A nanobody against an ArsR family regulator from Cutibacterium granulosum

Let's begin with a glutamate. It sits on a helix of our target, an ArsR family transcriptional regulator from Cutibacterium granulosum, a negative charge among leucines. Elsewhere in the site, a helix ends and runs into a glycine-valine-proline loop.

Here is the target: MGKYEDQPDREAIRLVHVCRALGDPLRLEAAALLFEAGELRCGDLAKSLGVPLSTLSPHLKTLREAGVTSARKEGTTRWSSLRVDDLNARFPGLVTALVAERSDHS

And here is the starting nanobody: EVQLVESGGGLVQTGGSLRLSCTASGSISSLWNVGWYRQVPGTQYELVAGIVNGDTINYEDSVKGRFTISRDNAKNTLYLQMNSLKPEDTGMYYCAGRYRGSLELSWGQGTQVTVSS

The two are predicted to dock like this:
């Protein structure tokens, strides 16, 4: 099990910070993909999102510092996951709303 | 489950140019992201260029200034203009994309690009 990077404790997660962190199309989609997968290597997440990892990394930092995601480093590999249990405990219904969004561009 | 078909690969000398095309079975503008990926034998796939959330374009650093991604929504086609090609650009090039809510990319069959010295 790798070392977790700095993140707020569950009780310190503030809704305004979560909303600000999710107020970006790339970060919102990243959160949704992490929900579906449970946990992803950051390189695999970047590949699925269609961006270079160097572009994604600062966004993952923003999500982690707001308490939306966790990151753990295991050797040279960084894993990201959505903090589902913490977000559900703090803000019932938020995760459901986050993953309910979809785009109808047919 | 969009179907993607690539074309335009081939053999070209160092310094040359190629234009890759990718035709989508569904509306290419409906994809959350669509882009070009490449695999050099013995390596993992890497993003070359992508269009995200409709209009945000990203390039891998090694191709910036040499490659240009574009799309023609009327023709439902994605393009990659590759200029100043180098031997290290040799590889199989794939068009790939996904709709919002899909975890996995849908991949085309690939088109080979070979850059000779």
């Amino acid at each position: 099990m790798g070392k977790y990077e700095d993140q707020p404790d569950r009780e310190a997660i503030r809704l305004v910070h979560v909303c600000r962190a999710l107020g970006d199309p790339l970060r919102l989609e990243a959160a949704a993909l992490l929900f579906e997968a449970g946990e992803l290597r950051c390189g695999d997440l970047a590949k699925s999102l269609g961006v270079p990892l160097s572009t994604l990394s600062p966004h993952l930092k923003t999500l982690r510092e707001a308490g939306v995601t966790s990151a753990r480093k295991e050797g040279t590999t960084r894993w990201s996951s959505l903090r589902v249990d913490d977000l559900n405990a703090r803000f019932p219904g938020l995760v459901t709303a986050l993953v309910a969004e979809r785009s109808d561009h047919s | 489950e969009v179907q993607l078909v690539e074309s335009g690969g081939g053999l070209v000398q160092t310094g040359g140019s190629l234009r890759l095309s990718c035709t989508a079975s569904g509306s290419i503008s409906s994809l959350w992201n669509v882009g070009w990926y490449r695999q050099v034998p013995g390596t993992q796939y890497e993003l070359v260029a992508g269009i995200v959330n409709g209009d945000t374009i990203n390039y891998e650093d090694s191709v910036k200034g040499r490659f240009t991604i574009s799309r023609d929504n009327a023709k439902n086609t994605l393009y990659l203009q590759m200029n100043s090609l180098k031997p290290e650009d040799t590889g199989m090039y794939y068009c790939a994309g996904r709709y919002r809510g899909s975890l996995e990319l849908s991949w085309g069959q690939g088109t080979q690009v070979t850059v000779s010295s």

Every structure and outcome we discuss is computed, not measured. Numbering is sequential along each chain, with no antibody scheme. Each round edits the best design so far, the reference, and is compared with it.

Round 1. We start with Asn58 to His in the binder's CDR2, where the asparagine rests on target Val51 and Pro52. Against the reference, this is predicted to leave a much poorer binder. No reliable bound arrangement emerges, so we have no new contacts to explain why.

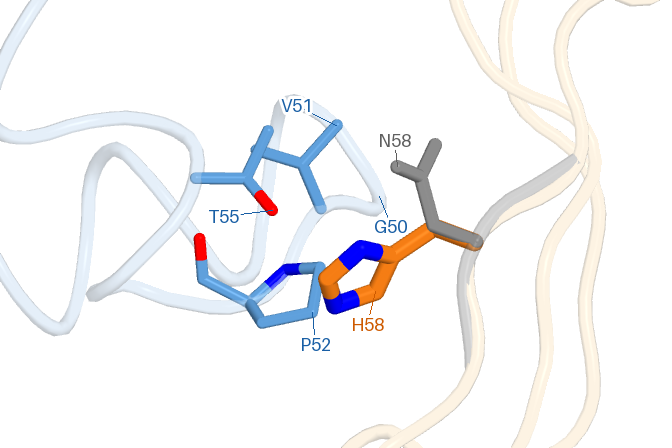
Asn58 to His, overlaid on the earlier pose near target Val51 and Pro52, with the old side chain gray, the new one orange and target residues blue. In every panel, a dashed line is a polar contact in that particular model; the text counts only contacts that most of the models share.

Round 2. We pair Asn33 to Ser with Asn58 to Met. Asn33, in CDR1, hydrogen-bonds to the backbone of target Ser48 and leans on Leu49, while Asn58 meets the target's loop. The pair is predicted to disfavor binding. Methionine reaches target Val51 and Thr55 but leaves Pro52, serine only grazes the target, and binder Tyr37 stops packing against target Lys47. The lost hydrogen bond may matter, but we cannot separate the edits.

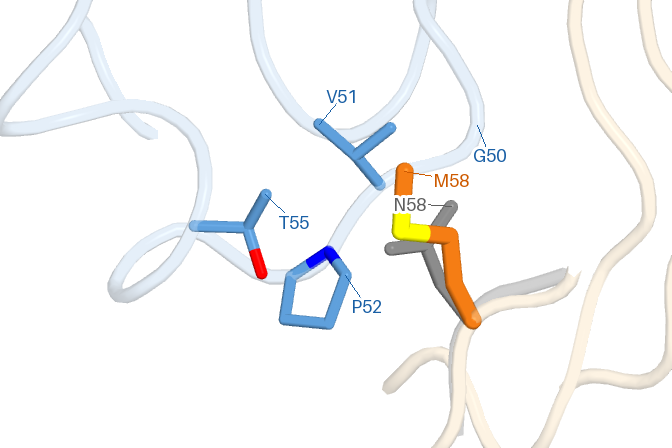
Asn58 to Met, beside target Val51, Pro52 and Thr55.

Round 3. Next is Arg98 to Glu in CDR3. The arginine forms a salt bridge with our opening glutamate, target Glu29, lies against Leu33 and hydrogen-bonds to the Ser48 backbone. Judged against the reference, the edit confers greatly diminished predicted binding. The model cannot place the binder with confidence, plausibly because like charges would now face each other.

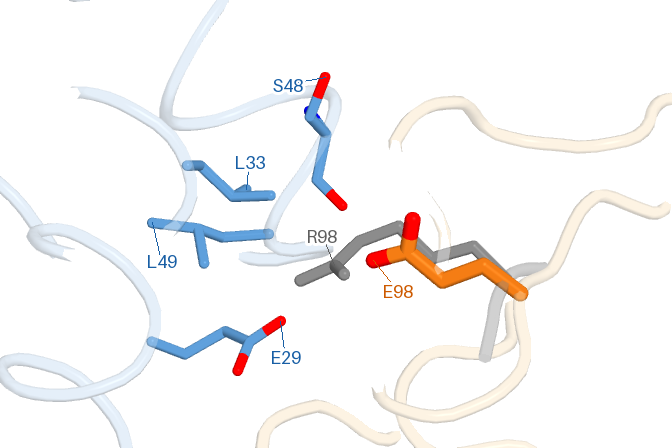
Arg98 to Glu, overlaid on the earlier pose near target Glu29, Leu33 and Ser48.

Round 4. Now we combine Asn33 to Lys with Tyr59 to Pro. Asn33 contacts target Ser48 and Leu49, and Tyr59, in CDR2, just brushes target Pro52. These edits may render the binder far less potent, by our prediction. No dependable complex appears. Lysine could be too long, or proline could distort the binder's backbone.

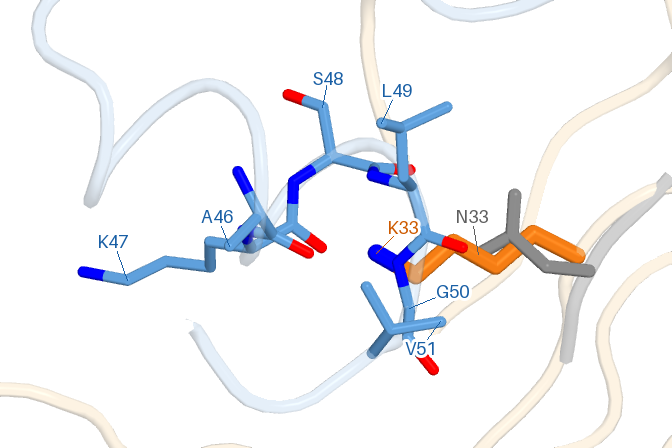
Asn33 to Lys, overlaid on the earlier pose near target Ser48, Leu49 and Gly50.

Round 5. Asn58 to His returns, together with Arg100 to Ser. Asn58 rests on target Val51 and Pro52, and Arg100, in CDR3, forms salt bridges with target Glu29 and Glu101. Our model suggests that the pair enhances recognition of the target, and it becomes the reference. Histidine keeps the loop contacts, serine hydrogen-bonds to target Glu29 and Arg102, and binder Leu103 gains target Leu40. Since histidine alone fared badly, the serine evidently matters in this combination. Perhaps a small neutral residue sits more easily near the target's positive Arg102.

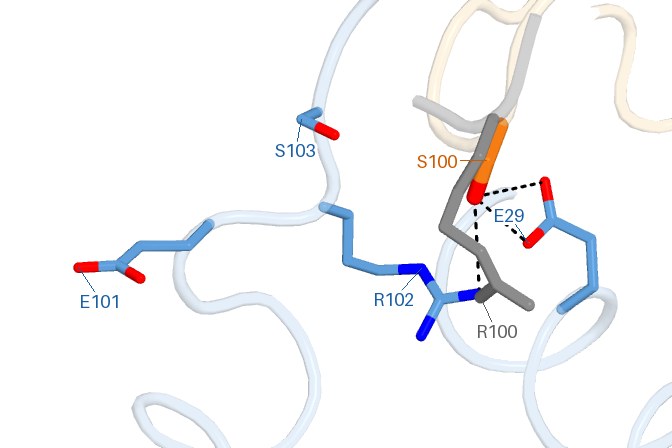
Arg100 to Ser, among target Glu29, Glu101 and Arg102.

Round 6. We try Leu103 to Val in CDR3. The leucine touches target Ala37 and Leu40, and its backbone hydrogen-bonds to Ser48. Against the reference, this is predicted to leave a better binder, so we keep it. Valine retains the hydrogen bond and lies against target Leu33, Glu36 and Leu40. The shorter side chain probably fits this largely nonpolar patch more snugly.

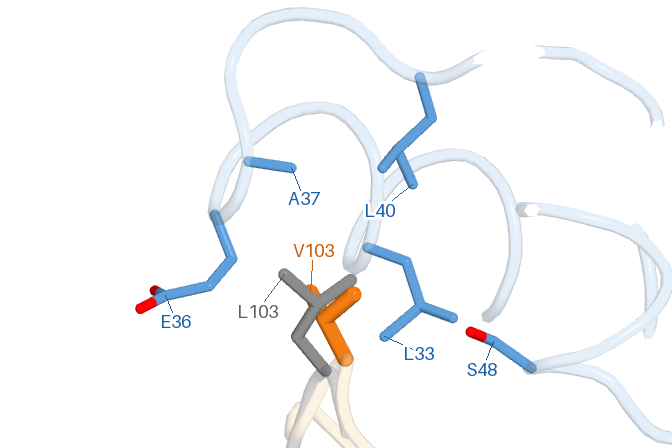
Leu103 to Val, facing target Leu33, Glu36, Ala37 and Leu40.

Round 7. Here we have Thr56 to Ser in CDR2 and Ser102 to Gln in CDR3. Thr56 has no consistent target contact, and Ser102 skims target Leu33. Together the edits are predicted to favor binding, and both carry forward. The contacts are essentially unchanged, so they neither explain the gain nor tell us which edit supplies it.

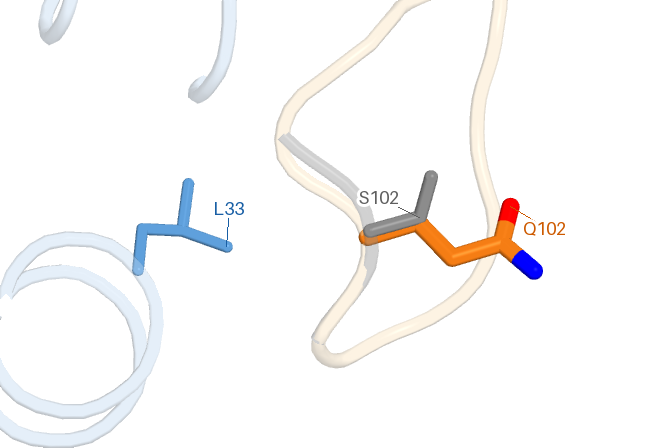
Ser102 to Gln, near target Leu33.

Round 8. Consider Val52 to Ile in CDR2, where the valine sits against target Gly50. Judged against the reference, it confers sharply diminished binding in the model. Isoleucine adds target Val51, but binder Asn33 loses its hydrogen bond to target Ser48, and binder Val103 leaves target Leu33. Even this little extra bulk may push the surfaces out of register.

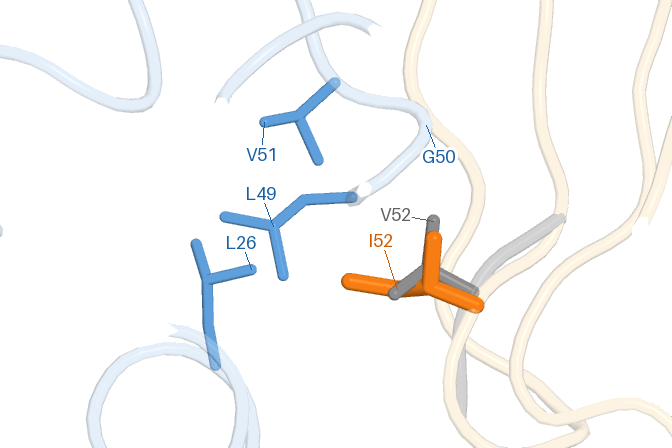
Val52 to Ile, beside target Gly50 and Val51.

Round 9. Val52 to Ile now comes with Val103 to Ile. Val52 meets target Gly50, and Val103 spans target Leu33, Glu36, Ala37 and Leu40. The pair may render the binder much less potent, the prediction says. Ile103 gives up target Leu33 and Leu40, and binder Asn33 again loses its hydrogen bond. Ile52 alone is already costly, so we learn only that Ile103 does not rescue it.

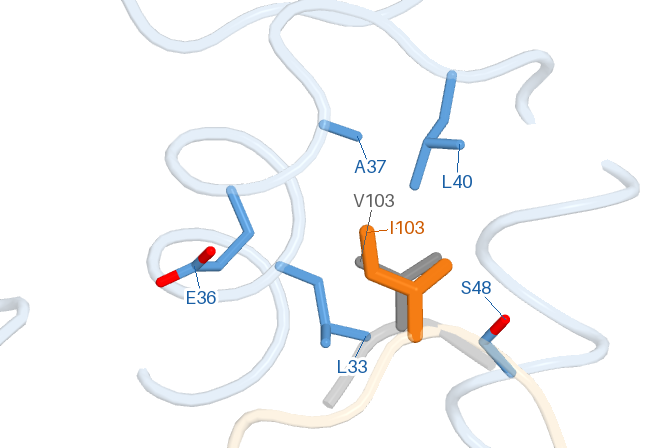
Val103 to Ile, facing target Leu33, Glu36, Ala37 and Leu40.

Round 10. We take Tyr59 to Phe with Ser100 to Lys. Tyr59 grazes target Pro52, and Ser100 hydrogen-bonds to target Glu29. Our model suggests that these edits strongly hinder recognition. Phenylalanine grazes the proline as before, while lysine lies against Glu29 with no hydrogen bond or salt bridge. Binder Asn33 also loses its bond to target Ser48. A long cation may be awkward here, though lysine is not tested alone.

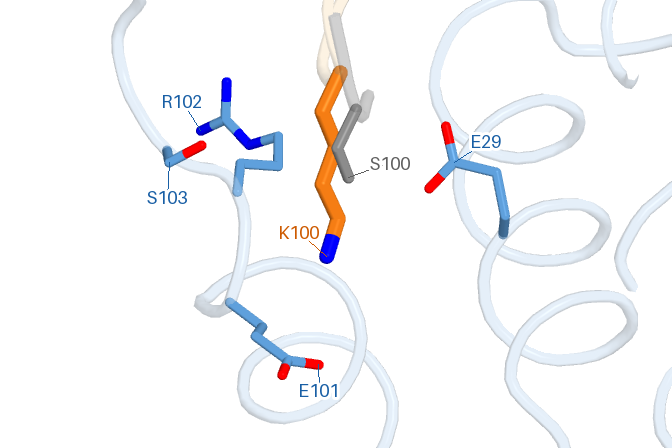
Ser100 to Lys, among target Glu29, Glu101 and Arg102.

Round 11. The edits are Asn53 to Tyr and His58 to Tyr, both in CDR2. Asn53 lightly touches target Pro25, and His58 covers target Val51 and Pro52. Against the reference, they are predicted to leave an essentially unchanged binder, and we keep neither. Tyr53 settles onto Pro25, and Tyr58 extends to target Thr55. There seems to be room for these rings, but added contact brings no evident reward.

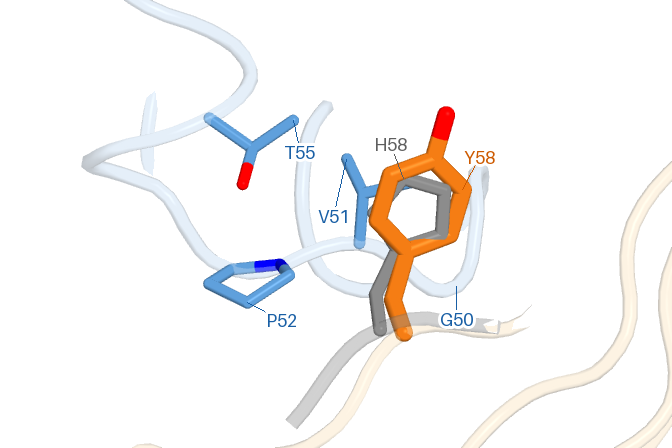
His58 to Tyr, beside target Val51, Pro52 and Thr55.

Round 12. We pair Arg98 to Gln with Gln102 to Val. Arg98 engages target Glu29, Leu33 and Ser48, whereas Gln102 only skims Leu33. The combination is predicted to disfavor binding heavily. No trustworthy pose results. Removing the salt bridge is the likelier cause, although valine could contribute.

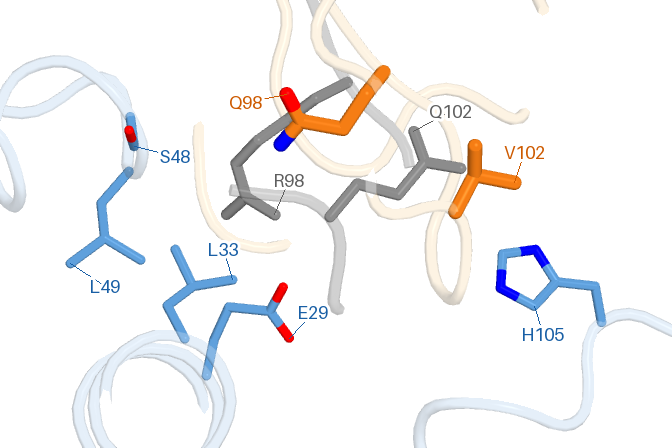
Arg98 to Gln and Gln102 to Val, overlaid on the earlier pose near target Glu29, Leu33 and Ser48.

Round 13. Next comes Ile28 to Leu in CDR1, where the isoleucine makes no lasting contact with the target. Judged against the reference, it confers no real change in predicted binding, and Ile28 stays. Leucine also remains clear of the target, which probably explains the indifference.

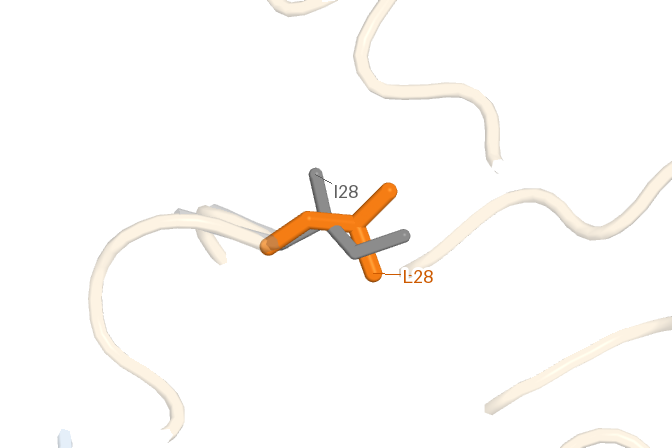
Ile28 to Leu, with no target residue close enough to draw.

Round 14. We turn to Asn33 to Thr. The asparagine hydrogen-bonds to the backbone of target Ser48 and leans on Leu49. By our prediction, this may render the binder more potent, and it becomes the reference. Threonine hydrogen-bonds to the backbone of both Ser48 and Leu49, still packs against Leu49, and binder Val52 gains target Val51. Its hydroxyl seems suited to the exposed backbone at this helix end, with its methyl offering packing that serine lacks.

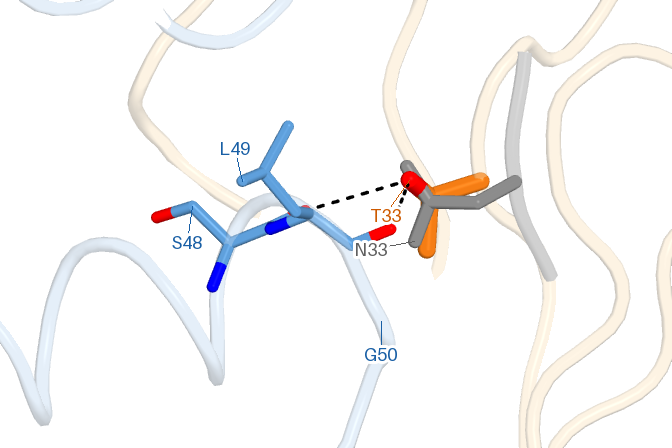
Asn33 to Thr, beside target Ser48, Leu49 and Gly50.

Round 15. Now Arg98 to Leu, replacing the residue that pairs with target Glu29 and contacts Leu33 and Ser48. Our model suggests that this severely hinders recognition. The binder finds no convincing placement. Leucine can supply neither the salt bridge nor the hydrogen bond, and nonpolar packing apparently cannot substitute.

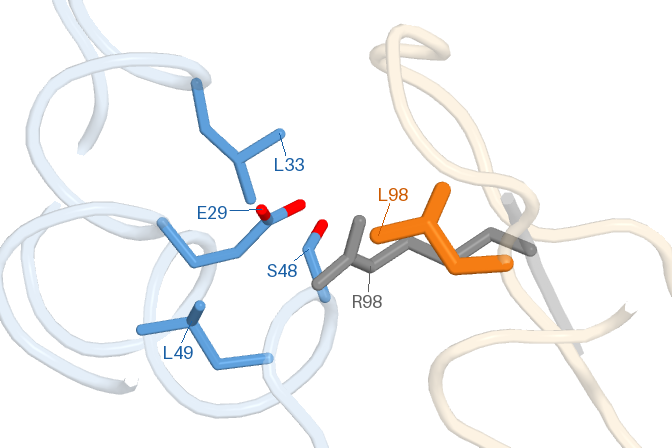
Arg98 to Leu, overlaid on the earlier pose near target Glu29, Leu33 and Ser48.

Round 16. We try His58 to Gln, where the ring lies on target Val51 and Pro52. Against the reference, this is predicted to leave the binder about the same, so histidine stays. Glutamine holds Val51 and releases Pro52, suggesting that this position's proline contact is dispensable in the present design.

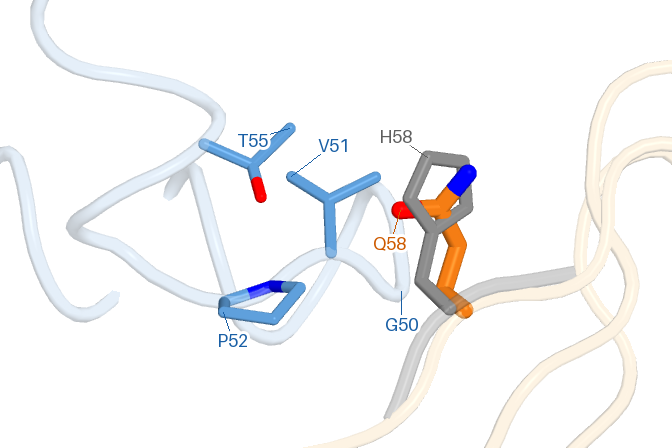
His58 to Gln, beside target Val51 and Pro52.

Round 17. Here is Thr33 to Gln. The threonine bonds to the backbone of target Ser48 and Leu49. The edit is predicted to disfavor binding strongly. Glutamine keeps the Ser48 bond and reaches target Gly50, but drops the Leu49 bond. Binder Gln44 also loses its hydrogen bond to target Lys47, and binder Val52 leaves target Val51. The longer side chain probably displaces its neighbors.

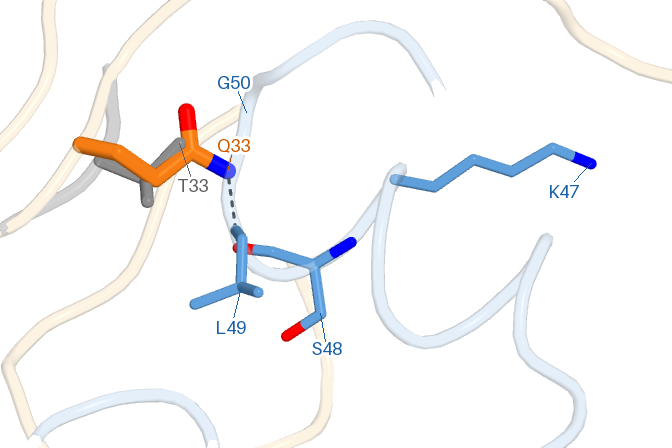
Thr33 to Gln, beside target Lys47, Ser48, Leu49 and Gly50.

Round 18. We make Arg98 to Lys, at the position that links target Glu29, Leu33 and Ser48. Judged against the reference, it confers diminished predicted binding, and arginine stays. Lysine preserves the salt bridge but loses the Leu33 contact and the hydrogen bond to Ser48, and binder Thr33 loses its own bond to Ser48. Charge appears to do only part of the job, with arginine's broad guanidinium group needed to bridge the site.

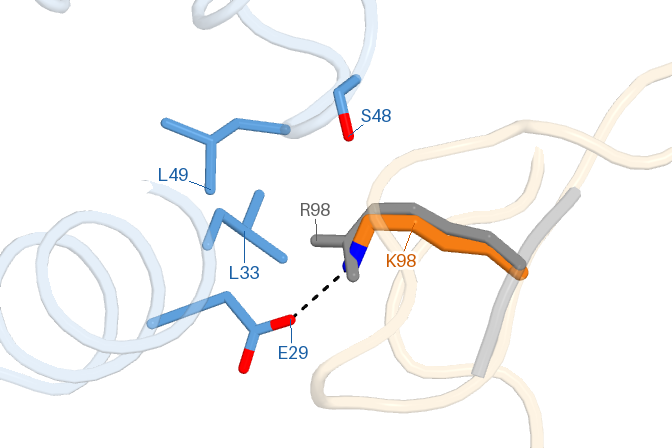
Arg98 to Lys, among target Glu29, Leu33 and Ser48.

Our best design is therefore the one from round 14, predicted to bind far better than the start, with a confidently modelled interface. It carries Asn33 to Thr, Thr56 to Ser, Asn58 to His, Arg100 to Ser, Ser102 to Gln and Leu103 to Val.

Its sequence is: EVQLVESGGGLVQTGGSLRLSCTASGSISSLWTVGWYRQVPGTQYELVAGIVNGDSIHYEDSVKGRFTISRDNAKNTLYLQMNSLKPEDTGMYYCAGRYSGQVELSWGQGTQVTVSS

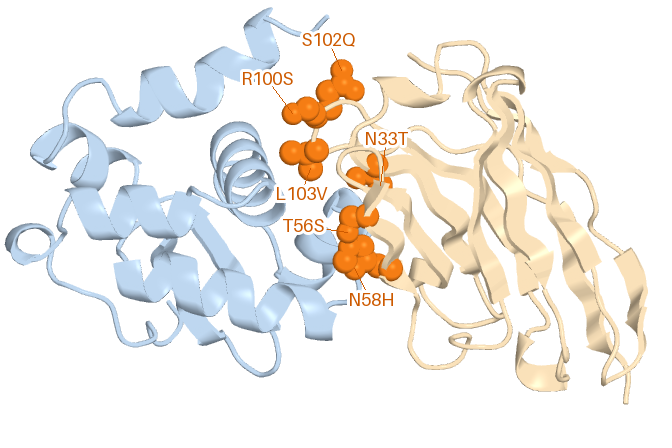
The final complex, with the target pale blue, the binder pale orange and the side chains that differ from the start as orange spheres.

So what does this target want? The predictions favor, above all, arginine at binder position 98, joining target Glu29 to the Ser48 backbone. They favor compact side chains around it: threonine at 33 for the exposed backbone, valine at 52 against target Gly50, valine at 103 on the Leu33 and Leu40 patch and, in the combinations tried, serine at 100 beside Glu29. Binder Trp32 and the framework's Tyr37, Gln44, Tyr45 and Leu47 also contact the target, but their preferences are untested. Position 58 is tolerant once Ser100 is present. The predictions argue against replacing Arg98, even with lysine, against enlarging Val52, and against long side chains at 33 and probably 100.